# Tuning a nanobody against an Arfiviricetes replicase

The target is a putative replicase protein from Arfiviricetes. Its binding site combines helices with neighbouring loops and strands, mixing hydrophobic, polar and charged side chains.

Target sequence: MGARQQRFGKMRWNQEGALQALQRTNDREIVVWYDQDGNMGKSWLCGHLYETGQAYYIPPYMTSIQSMIQTVASLVLQDRESGYPPRPLIVIDIPRSRKWSTELYTAIEAIKDGLIMDPRYGARPVNIHGTKVIVLTNTKPKLDKLSEDRWVLYDPLLYMMGH

Starting nanobody (VHH): QVQLVETGGGLVQAGGSLRLSCAASGRSISDYTTAWFRQAPGTEREFVALIIYSVGPNYADSVKGRFVISRDNDKNMAYLQMNSLKSEDTAIYYCGASKDKNLRSVWRPESYDYWGQGTQVTVSS

Predicted complex (target, then binder):
Amino acid sequence: MGARQQRFGKMRWNQEGALQALQRTNDREIVVWYDQDGNMGKSWLCGHLYETGQAYYIPPYMTSIQSMIQTVASLVLQDRESGYPPRPLIVIDIPRSRKWSTELYTAIEAIKDGLIMDPRYGARPVNIHGTKVIVLTNTKPKLDKLSEDRWVLYDPLLYMMGH
Amino acid sequence: QVQLVETGGGLVQAGGSLRLSCAASGRSISDYTTAWFRQAPGTEREFVALIIYSVGPNYADSVKGRFVISRDNDKNMAYLQMNSLKSEDTAIYYCGASKDKNLRSVWRPESYDYWGQGTQVTVSS
């Protein structure tokens, strides 16, 4: 390895690994990016994907199931009305202070299954089945709360060591 | 300064399949948004499929579920697997590359600086 890579370059590796993990998922699997220590690569990746129209982003301050589902449905409908291509990714950002509740597992599963609606406008259904979903978390989920085949745990340190 | 060359076109019966290849040279294809467009006589180039990163390809509604775009960075190749072909799919297919990563712009042909020569696909009934 030549000169020391920029810190953003190392985080680019972590970001690329997360996208590769997402690429390999089927229509049931959710990638969980478990990162106990860092958050710098997460923020840049989320901002970049959102600003370039590649991801729907659920930020950490959205704490209710209803607000999470409404946000995705509203953004999908807005994109359709604007004639933009559908976004291939959904990023769900779980803050350190939020516990993994039954409601959270239910919301994530509903979003991945892709039959969602915005109840504010006559329950207009939105089908986003097949969209790749990544959950960003500092806290590991309890794997028995959804079917075991739902989970793909991504730890960038373990991914790098697997080379 | 990436150079692109398409292969794999030809004549195929309706319902059949073809796989188009796009060989890149000069630069790594992984540095670019890669897309397939097509053009029938008397029309503008029409978006077919694109891939920006290793995940989340995007498709025109008319081909969704039938076509699959992929990229092999080690071989510096992009591919378009076309299944369940229809007569409406008859066109010259072009591989394009762009440094632009904005999904809202890269579905339009004006965002692409580099194109291959095209390969003809003809679907007979």

All structures and shifts in binding here come from computation, not laboratory measurement. Numbering runs sequentially along each chain, without an antibody scheme.

The nanobody starts out contacting the target through its CDR2 and CDR3 loops. Each design applies the changes in its heading to the baseline, the best nanobody so far. Residues belong to the binder unless marked as the target's.

## Design 1: I to S at position 52, V to Y at 55

Problem: In CDR2, I52 rests against target Q54, and V55 against target L19, L22, Q23, L89 and K132. Is predicted binding increased, decreased or unchanged?

Solution: Greatly decreased, with no reliable pose. Tyrosine may be too bulky for valine's place, or serine too small to replace isoleucine.

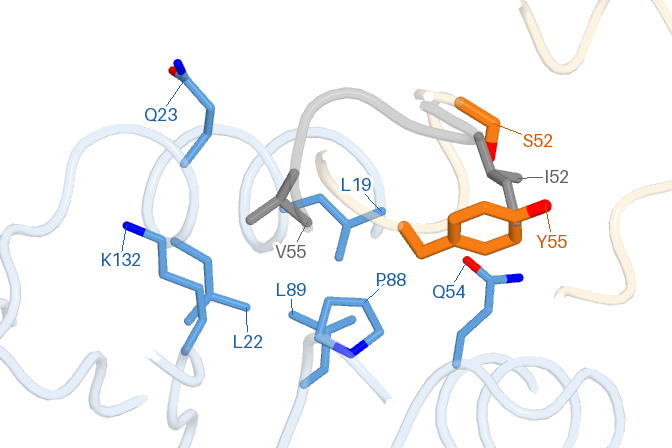
I to S at position 52 and V to Y at 55, overlaid on the baseline pose near target L19, L22 and Q54, with old side chains gray, new ones orange and target residues blue. The close-ups each come from a single predicted structure, whose polar contacts are dashed; some don't hold up in repeat predictions, and the text doesn't count them.

## Design 2: S to R at position 54, P to F at 57

Problem: In CDR2, S54 grazes target L19, Q20 and Q23, while P57 has no lasting contact. If I introduce these changes, does predicted binding go down?

Solution: No, it goes up, and this becomes the baseline. R54 forms a salt bridge with target E16, and F57 lies against target L19, L22, Q23, P88, L89 and K132. Charge pairing and burial of the ring could both contribute.

The pose shifts too: Y53 reaches target M11, N58 hydrogen-bonds to target Q54 as I52 eases away from it, and V55 leaves target L22 and L89.

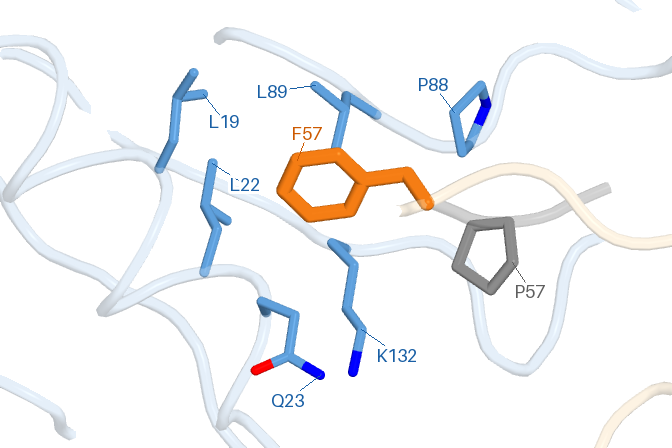
P to F at position 57, with target L19, L22, P88 and L89.

## Design 3: I to L at position 52, F to W at 57, N to Q at 58, E to Y at 110

Problem: I52 brushes target Q54, N58 hydrogen-bonds to it, and F57 covers the hydrophobic patch around target L22. E110 in CDR3 has no steady partner. Which way would modelled binding move?

Solution: Far downward, leaving no trustworthy placement. The larger tryptophan might crowd the patch, and the longer glutamine might misalign the hydrogen bond.

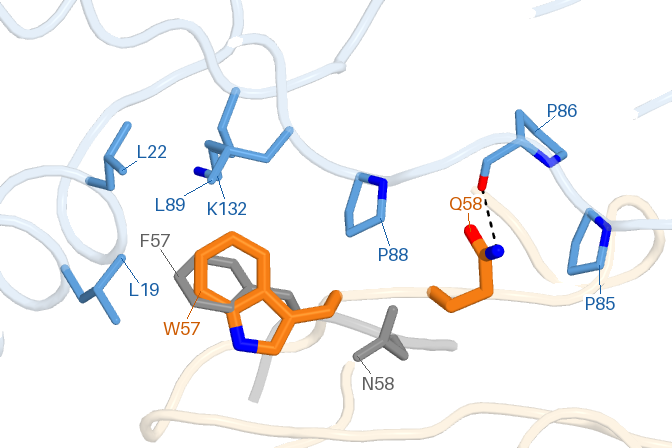
F to W at position 57 and N to Q at 58, with target L22, P86 and P88.

## Design 4: Y to R at position 53, V to A at 55, S to R at 111, Y to D at 112

Problem: Y53 in CDR2 nestles against target M11, L19, H48 and L49, hydrogen-bonding to the histidine. V55 meets target L19, Q20 and Q23, while CDR3's S111 and Y112 lack stable contacts. What happens to binding?

Solution: It is predicted to fall sharply, and the pose becomes uncertain. Placing charged arginine among hydrophobic neighbours is one plausible cost.

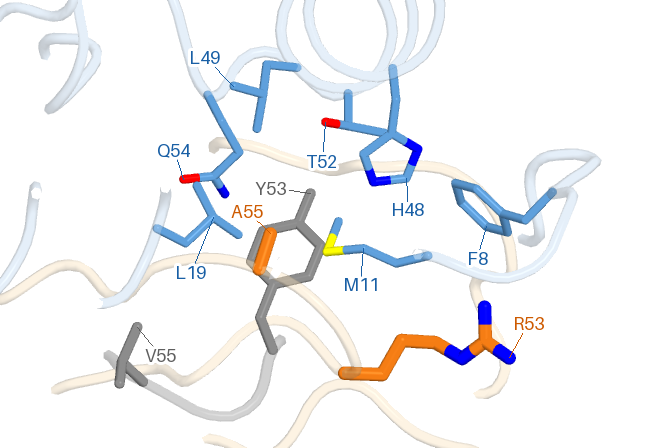
Y to R at position 53 and V to A at 55, overlaid near target M11, L19 and H48.

## Design 5: F to H at position 57, S to A at 98

Problem: F57 occupies the target's L22 patch, and S98 in CDR3 has no regular contact. How would you classify the predicted effect on binding?

Solution: Strongly decreased, without a dependable pose. Histidine keeps a ring but is smaller and more polar, which probably suits the target's leucines poorly.

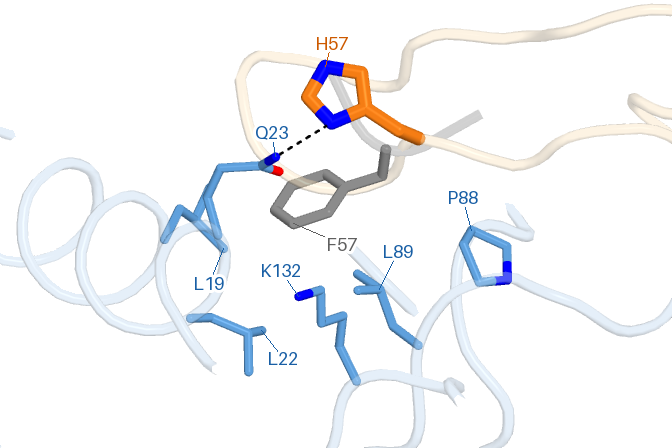
F to H at position 57, with target L19, L22 and L89.

## Design 6: V to G at position 55, K to R at 99, D to S at 100, S to E at 111

Problem: V55 touches target L19, Q20 and Q23, whereas these CDR3 residues have no steady partners. If I make these changes, does computed binding drop?

Solution: Yes, steeply, and no clear pose emerges. Glycine may sacrifice packing and loosen CDR2, though indirect CDR3 effects are also possible.

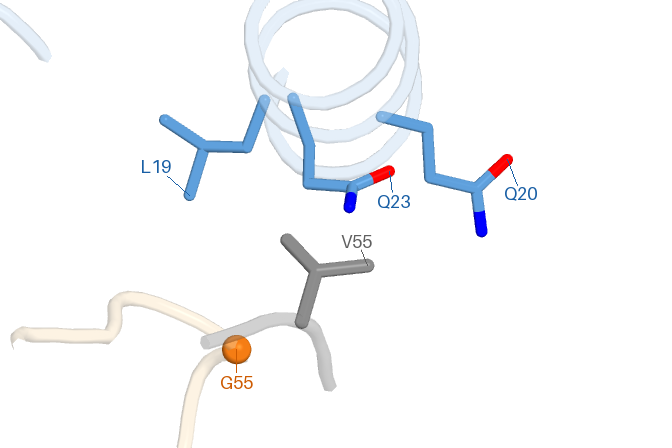
V to G at position 55, overlaid near target L19, Q20 and Q23.

## Design 7: I to F at position 52, Y to T at 53, R to Y at 54, L to I at 103

Problem: I52 skims target Q54, Y53 bonds to target H48, and R54 pairs with target E16. In CDR3, L103 contacts target G53 and P85 and makes a backbone-to-backbone hydrogen bond with target T52. Where would binding head?

Solution: Far lower, by prediction, with no convincing pose. Losing both Y53's ring and R54's charge could explain it, but no change is tested alone.

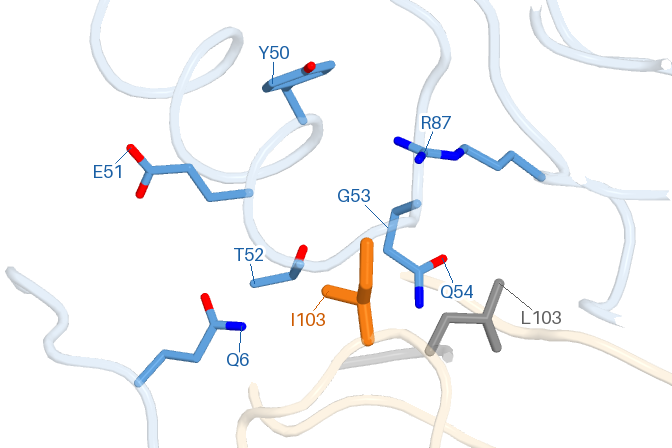
L to I at position 103, overlaid near target T52, G53 and Q54.

## Design 8: R to G at position 54, V to F at 55, F to V at 57, K to N at 99

Problem: R54 engages target E16, V55 and F57 share target L19 and Q23, and K99 has no persistent contact. What becomes of predicted binding?

Solution: It plunges, and the placement is unresolved. The salt bridge cannot form, and valine and phenylalanine may fit poorly in each other's places.

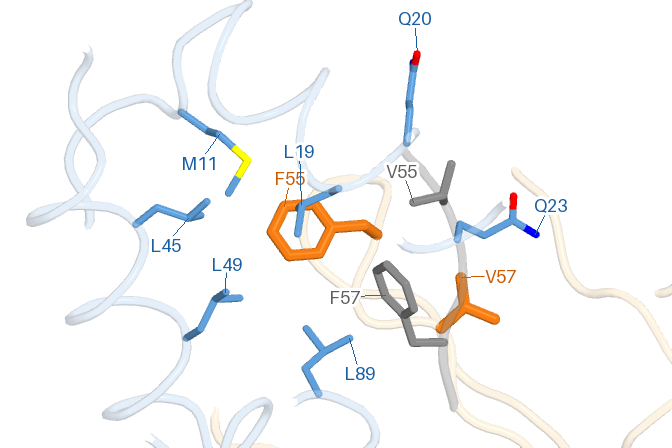
V to F at position 55 and F to V at 57, overlaid near target L19, Q23 and L89.

## Design 9: I to D at position 52, Y to G at 53

Problem: I52 lightly touches target Q54, while Y53 sits against target M11, L19, H48 and L49. Is modelled binding increased, decreased or unchanged?

Solution: Decreased. G53 holds no steady contact, N58 loses its bond to target Q54, and L103 trades target P85 for Q54. However, D52 hydrogen-bonds to target H48 and Q54, and target K10 gains a hydrogen bond from binder S30 and a salt bridge from binder D31. These polar gains apparently fall short of replacing the lost packing.

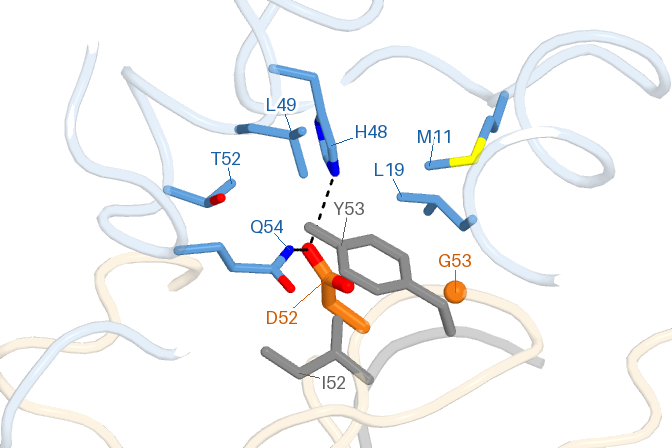
I to D at position 52 and Y to G at 53, with target M11, H48 and Q54.

## Design 10: Y to W at position 53, G to Y at 56, K to S at 99, W to Q at 107

Problem: Y53 bonds to target H48, G56 grazes target Q23, and CDR3's W107 leans on target P85. K99 lacks a steady partner. If I introduce these changes, does predicted binding weaken?

Solution: Yes, severely, with no credible pose. Extra bulk may crowd CDR2, while glutamine offers the target's proline no aromatic face.

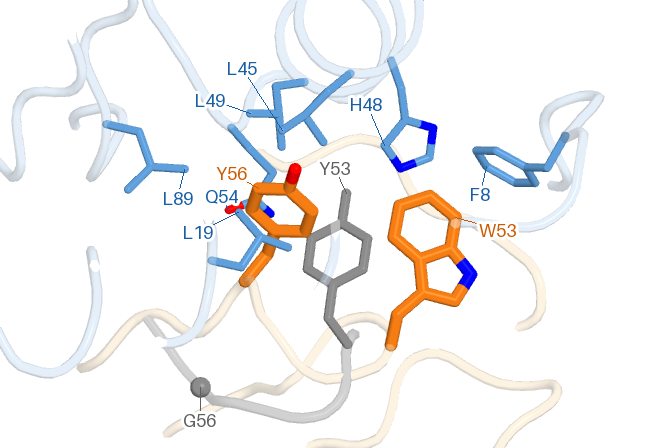
Y to W at position 53 and G to Y at 56, overlaid near target L19, H48 and L49.

## Design 11: F to M at position 57, N to L at 102

Problem: F57 covers the target's L22 patch. N102 in CDR3 touches target T52 and hydrogen-bonds to the backbone of target E51. Which direction would computed binding take?

Solution: Sharply downward. M57 only skims target P88, and L102 meets target R7 and T52 but has no side-chain hydrogen bond to offer. The pose shifts, breaking the links from R104 to target D79, N58 to target Q54 and Y53 to target L49. Hydrophobicity alone seems insufficient at 57, although L102 may share the blame.

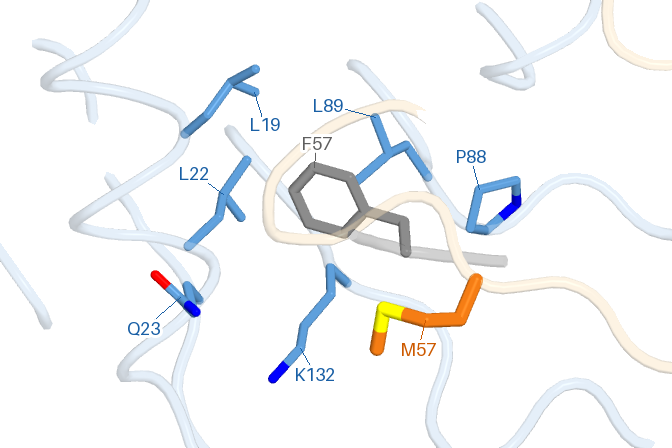
F to M at position 57, with target L22, P88 and L89.

## Design 12: R to L at position 54, S to R at 98, K to Y at 99, L to V at 103

Problem: R54 pairs with target E16, and L103 lies along target T52, G53 and P85. S98 and K99 make no lasting contact. How does binding respond?

Solution: A large drop is predicted, and the pose is unreliable. Leucine cannot form the salt bridge, and the shorter valine may miss target P85.

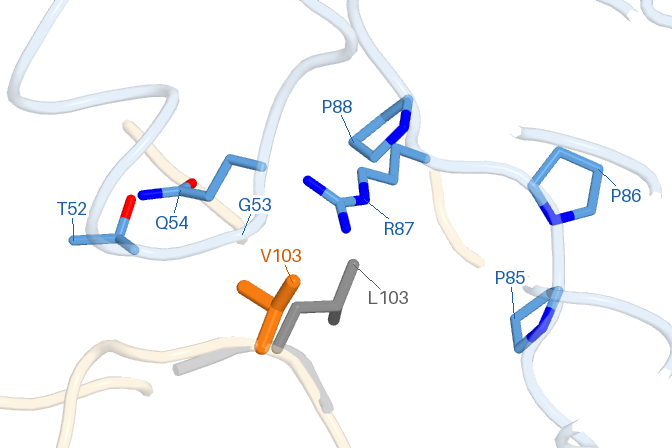
L to V at position 103, with target T52, G53 and P85.

## Design 13: K to Y at position 99, K to R at 101, N to H at 102, R to F at 104

Problem: In CDR3, K99 has no stable contact, K101 brushes target T52, and N102 bonds to target E51. R104 forms a salt bridge with target D79 and rests on target Y84, close to the like-charged target R87. How would you classify predicted binding?

Solution: Much decreased, with no settled pose. The lost polar interactions may outweigh any relief from charge repulsion.

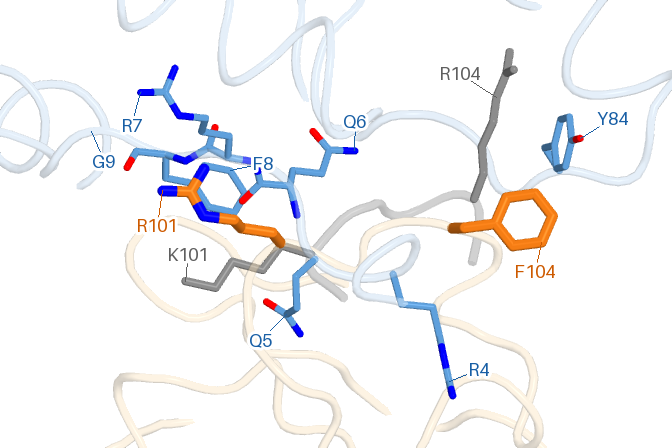
K to R at position 101 and R to F at 104, overlaid near target Q6, R7 and Y84.

## Design 14: R to K at position 54, N to H at 102, R to S at 104, S to Y at 111

Problem: R54, N102 and R104 engage target E16, E51 and D79 respectively, while S111 has no regular partner. If I replace them all, does modelled binding fall?

Solution: Yes, heavily, and its placement is uncertain. Lysine preserves the charge at 54, so the CDR3 losses may matter more.

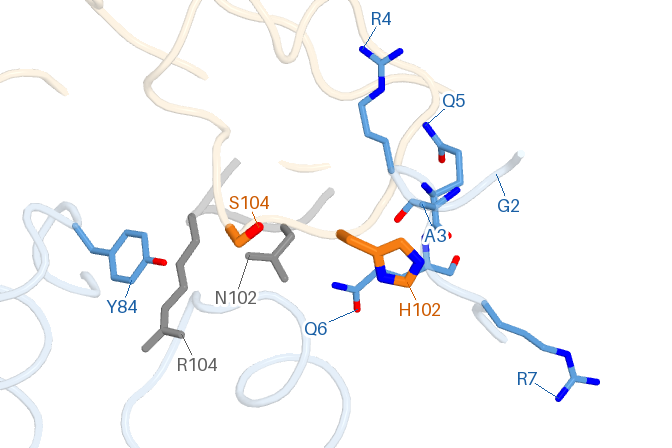
N to H at position 102 and R to S at 104, overlaid near target Q6, R7 and Y84.

## Design 15: N to L at position 58, K to Q at 99, D to W at 100, R to F at 104

Problem: N58 bonds to target Q54 and R104 pairs with target D79. K99 and D100 lack steady contacts. Supposing the baseline acquires these changes, where does predicted binding go?

Solution: A long way down, with no dependable pose. A likely reason is that leucine and phenylalanine cannot supply those polar interactions.

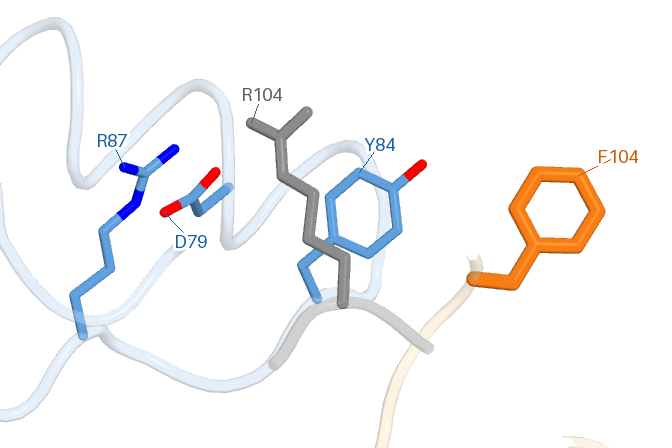
R to F at position 104, overlaid near target D79, Y84 and R87.

## Design 16: F to H at position 57, K to S at 99, Y to F at 112, D to E at 113

Problem: F57 sits on the target's L22 patch, and the others, all in CDR3, make no sustained contact. What happens to computed binding?

Solution: It falls sharply. H57 merely grazes target P88, and the new CDR3 residues stay unengaged. The shifted pose brings R54 onto target Q20 and Q23 but separates Y53 from target L49 and breaks N58's bond to target Q54. Vacating the patch is the likeliest cause, echoing design 11.

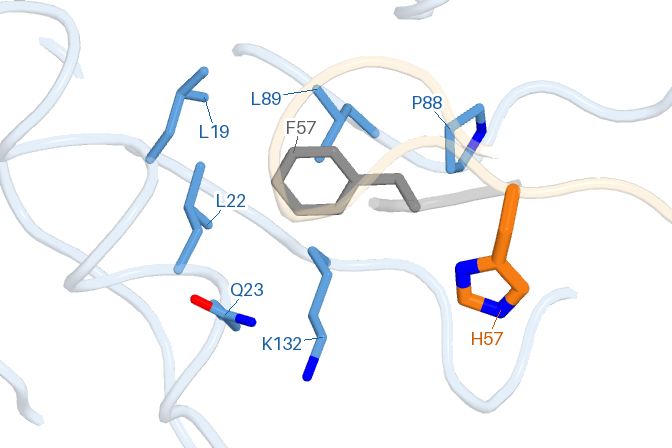
F to H at position 57, with target L22, P88 and L89.

## Design 17: I to L at position 52, K to S at 99, D to E at 100, D to P at 113

Problem: I52 just brushes target Q54, while K99, D100 and D113 have no steady partners. Is predicted binding increased, decreased or unchanged?

Solution: Increased, and these changes join the baseline. L52 settles against target T52, while S99, E100 and P113 remain without stable contacts. Leucine's different branching may fit better, or CDR3 may be better shaped, but the contacts cannot tell us which. L52 and S99 also appear in much poorer designs, so a combination's result need not describe each member.

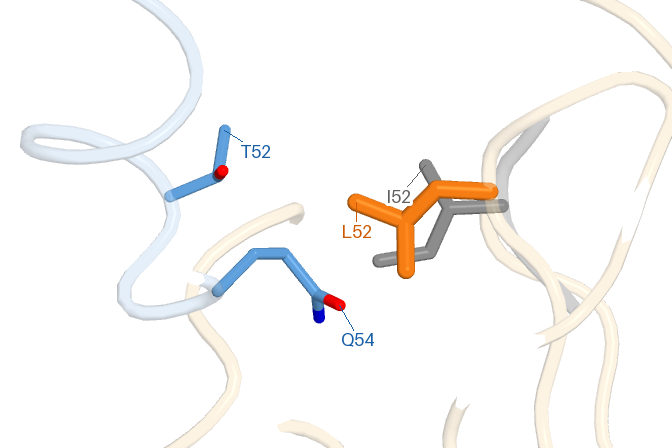
I to L at position 52, with target T52 and Q54.

## Design 18: D to W at position 31, N to R at 58

Problem: D31 in CDR1 has no lasting contact, and N58 hydrogen-bonds to target Q54. If I introduce these changes, does predicted binding go down?

Solution: Yes, drastically, leaving no reliable pose. Arginine may be too long for asparagine's place, though the bulky tryptophan could also interfere.

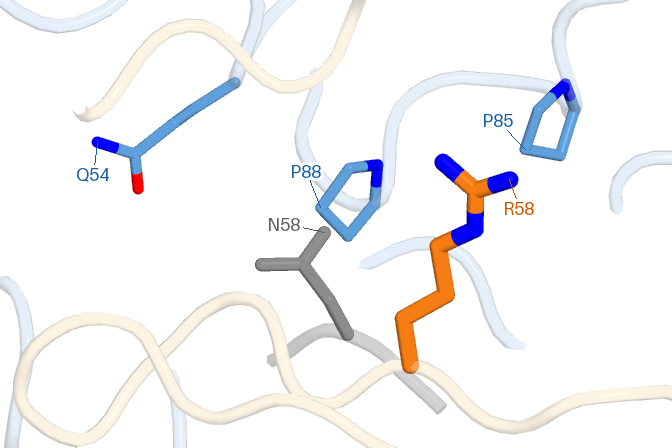
N to R at position 58, with target Q54, P85 and P88.

## The resulting nanobody

Design 17 is the best overall, with a confidently modelled interface and far better predicted binding than the start. It carries R54 and F57 from design 2, plus L52, S99, E100 and P113.

Final sequence: QVQLVETGGGLVQAGGSLRLSCAASGRSISDYTTAWFRQAPGTEREFVALILYRVGFNYADSVKGRFVISRDNDKNMAYLQMNSLKSEDTAIYYCGASSEKNLRSVWRPESYPYWGQGTQVTVSS

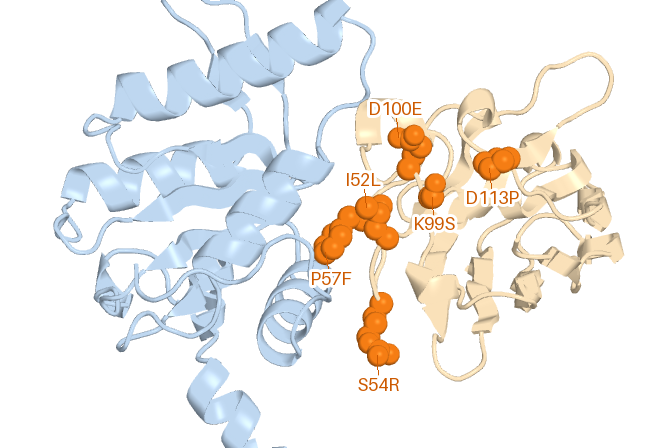
The whole final complex, with the target pale blue, the binder pale orange and side chains that differ from the start as orange spheres.

## What this target wants from a binder

In CDR2, the predictions favor phenylalanine at 57 against target L19, L22, P88 and L89, and tyrosine at 53 against target M11, L19 and L49, with hydrogen bonds to target H48 and T52. Aliphatic L52 and V55 add packing, positive R54 pairs with target E16, and the short amide of N58 bonds to target Q54.

In CDR3, they favor keeping N102 and L103 bonded to the backbone of target E51 and T52, hydrophobic L103 and W107 against target P85, and positive R104 opposite target D79.

Because changes always come in groups, each preference is an inference. Still, the predictions argue against replacing Y53 or F57 even with other aromatics, resizing V55 or N58, or removing the charge at 54 or 104. Positions without steady contacts, such as 99, 100 and 113, appear to leave more room for change.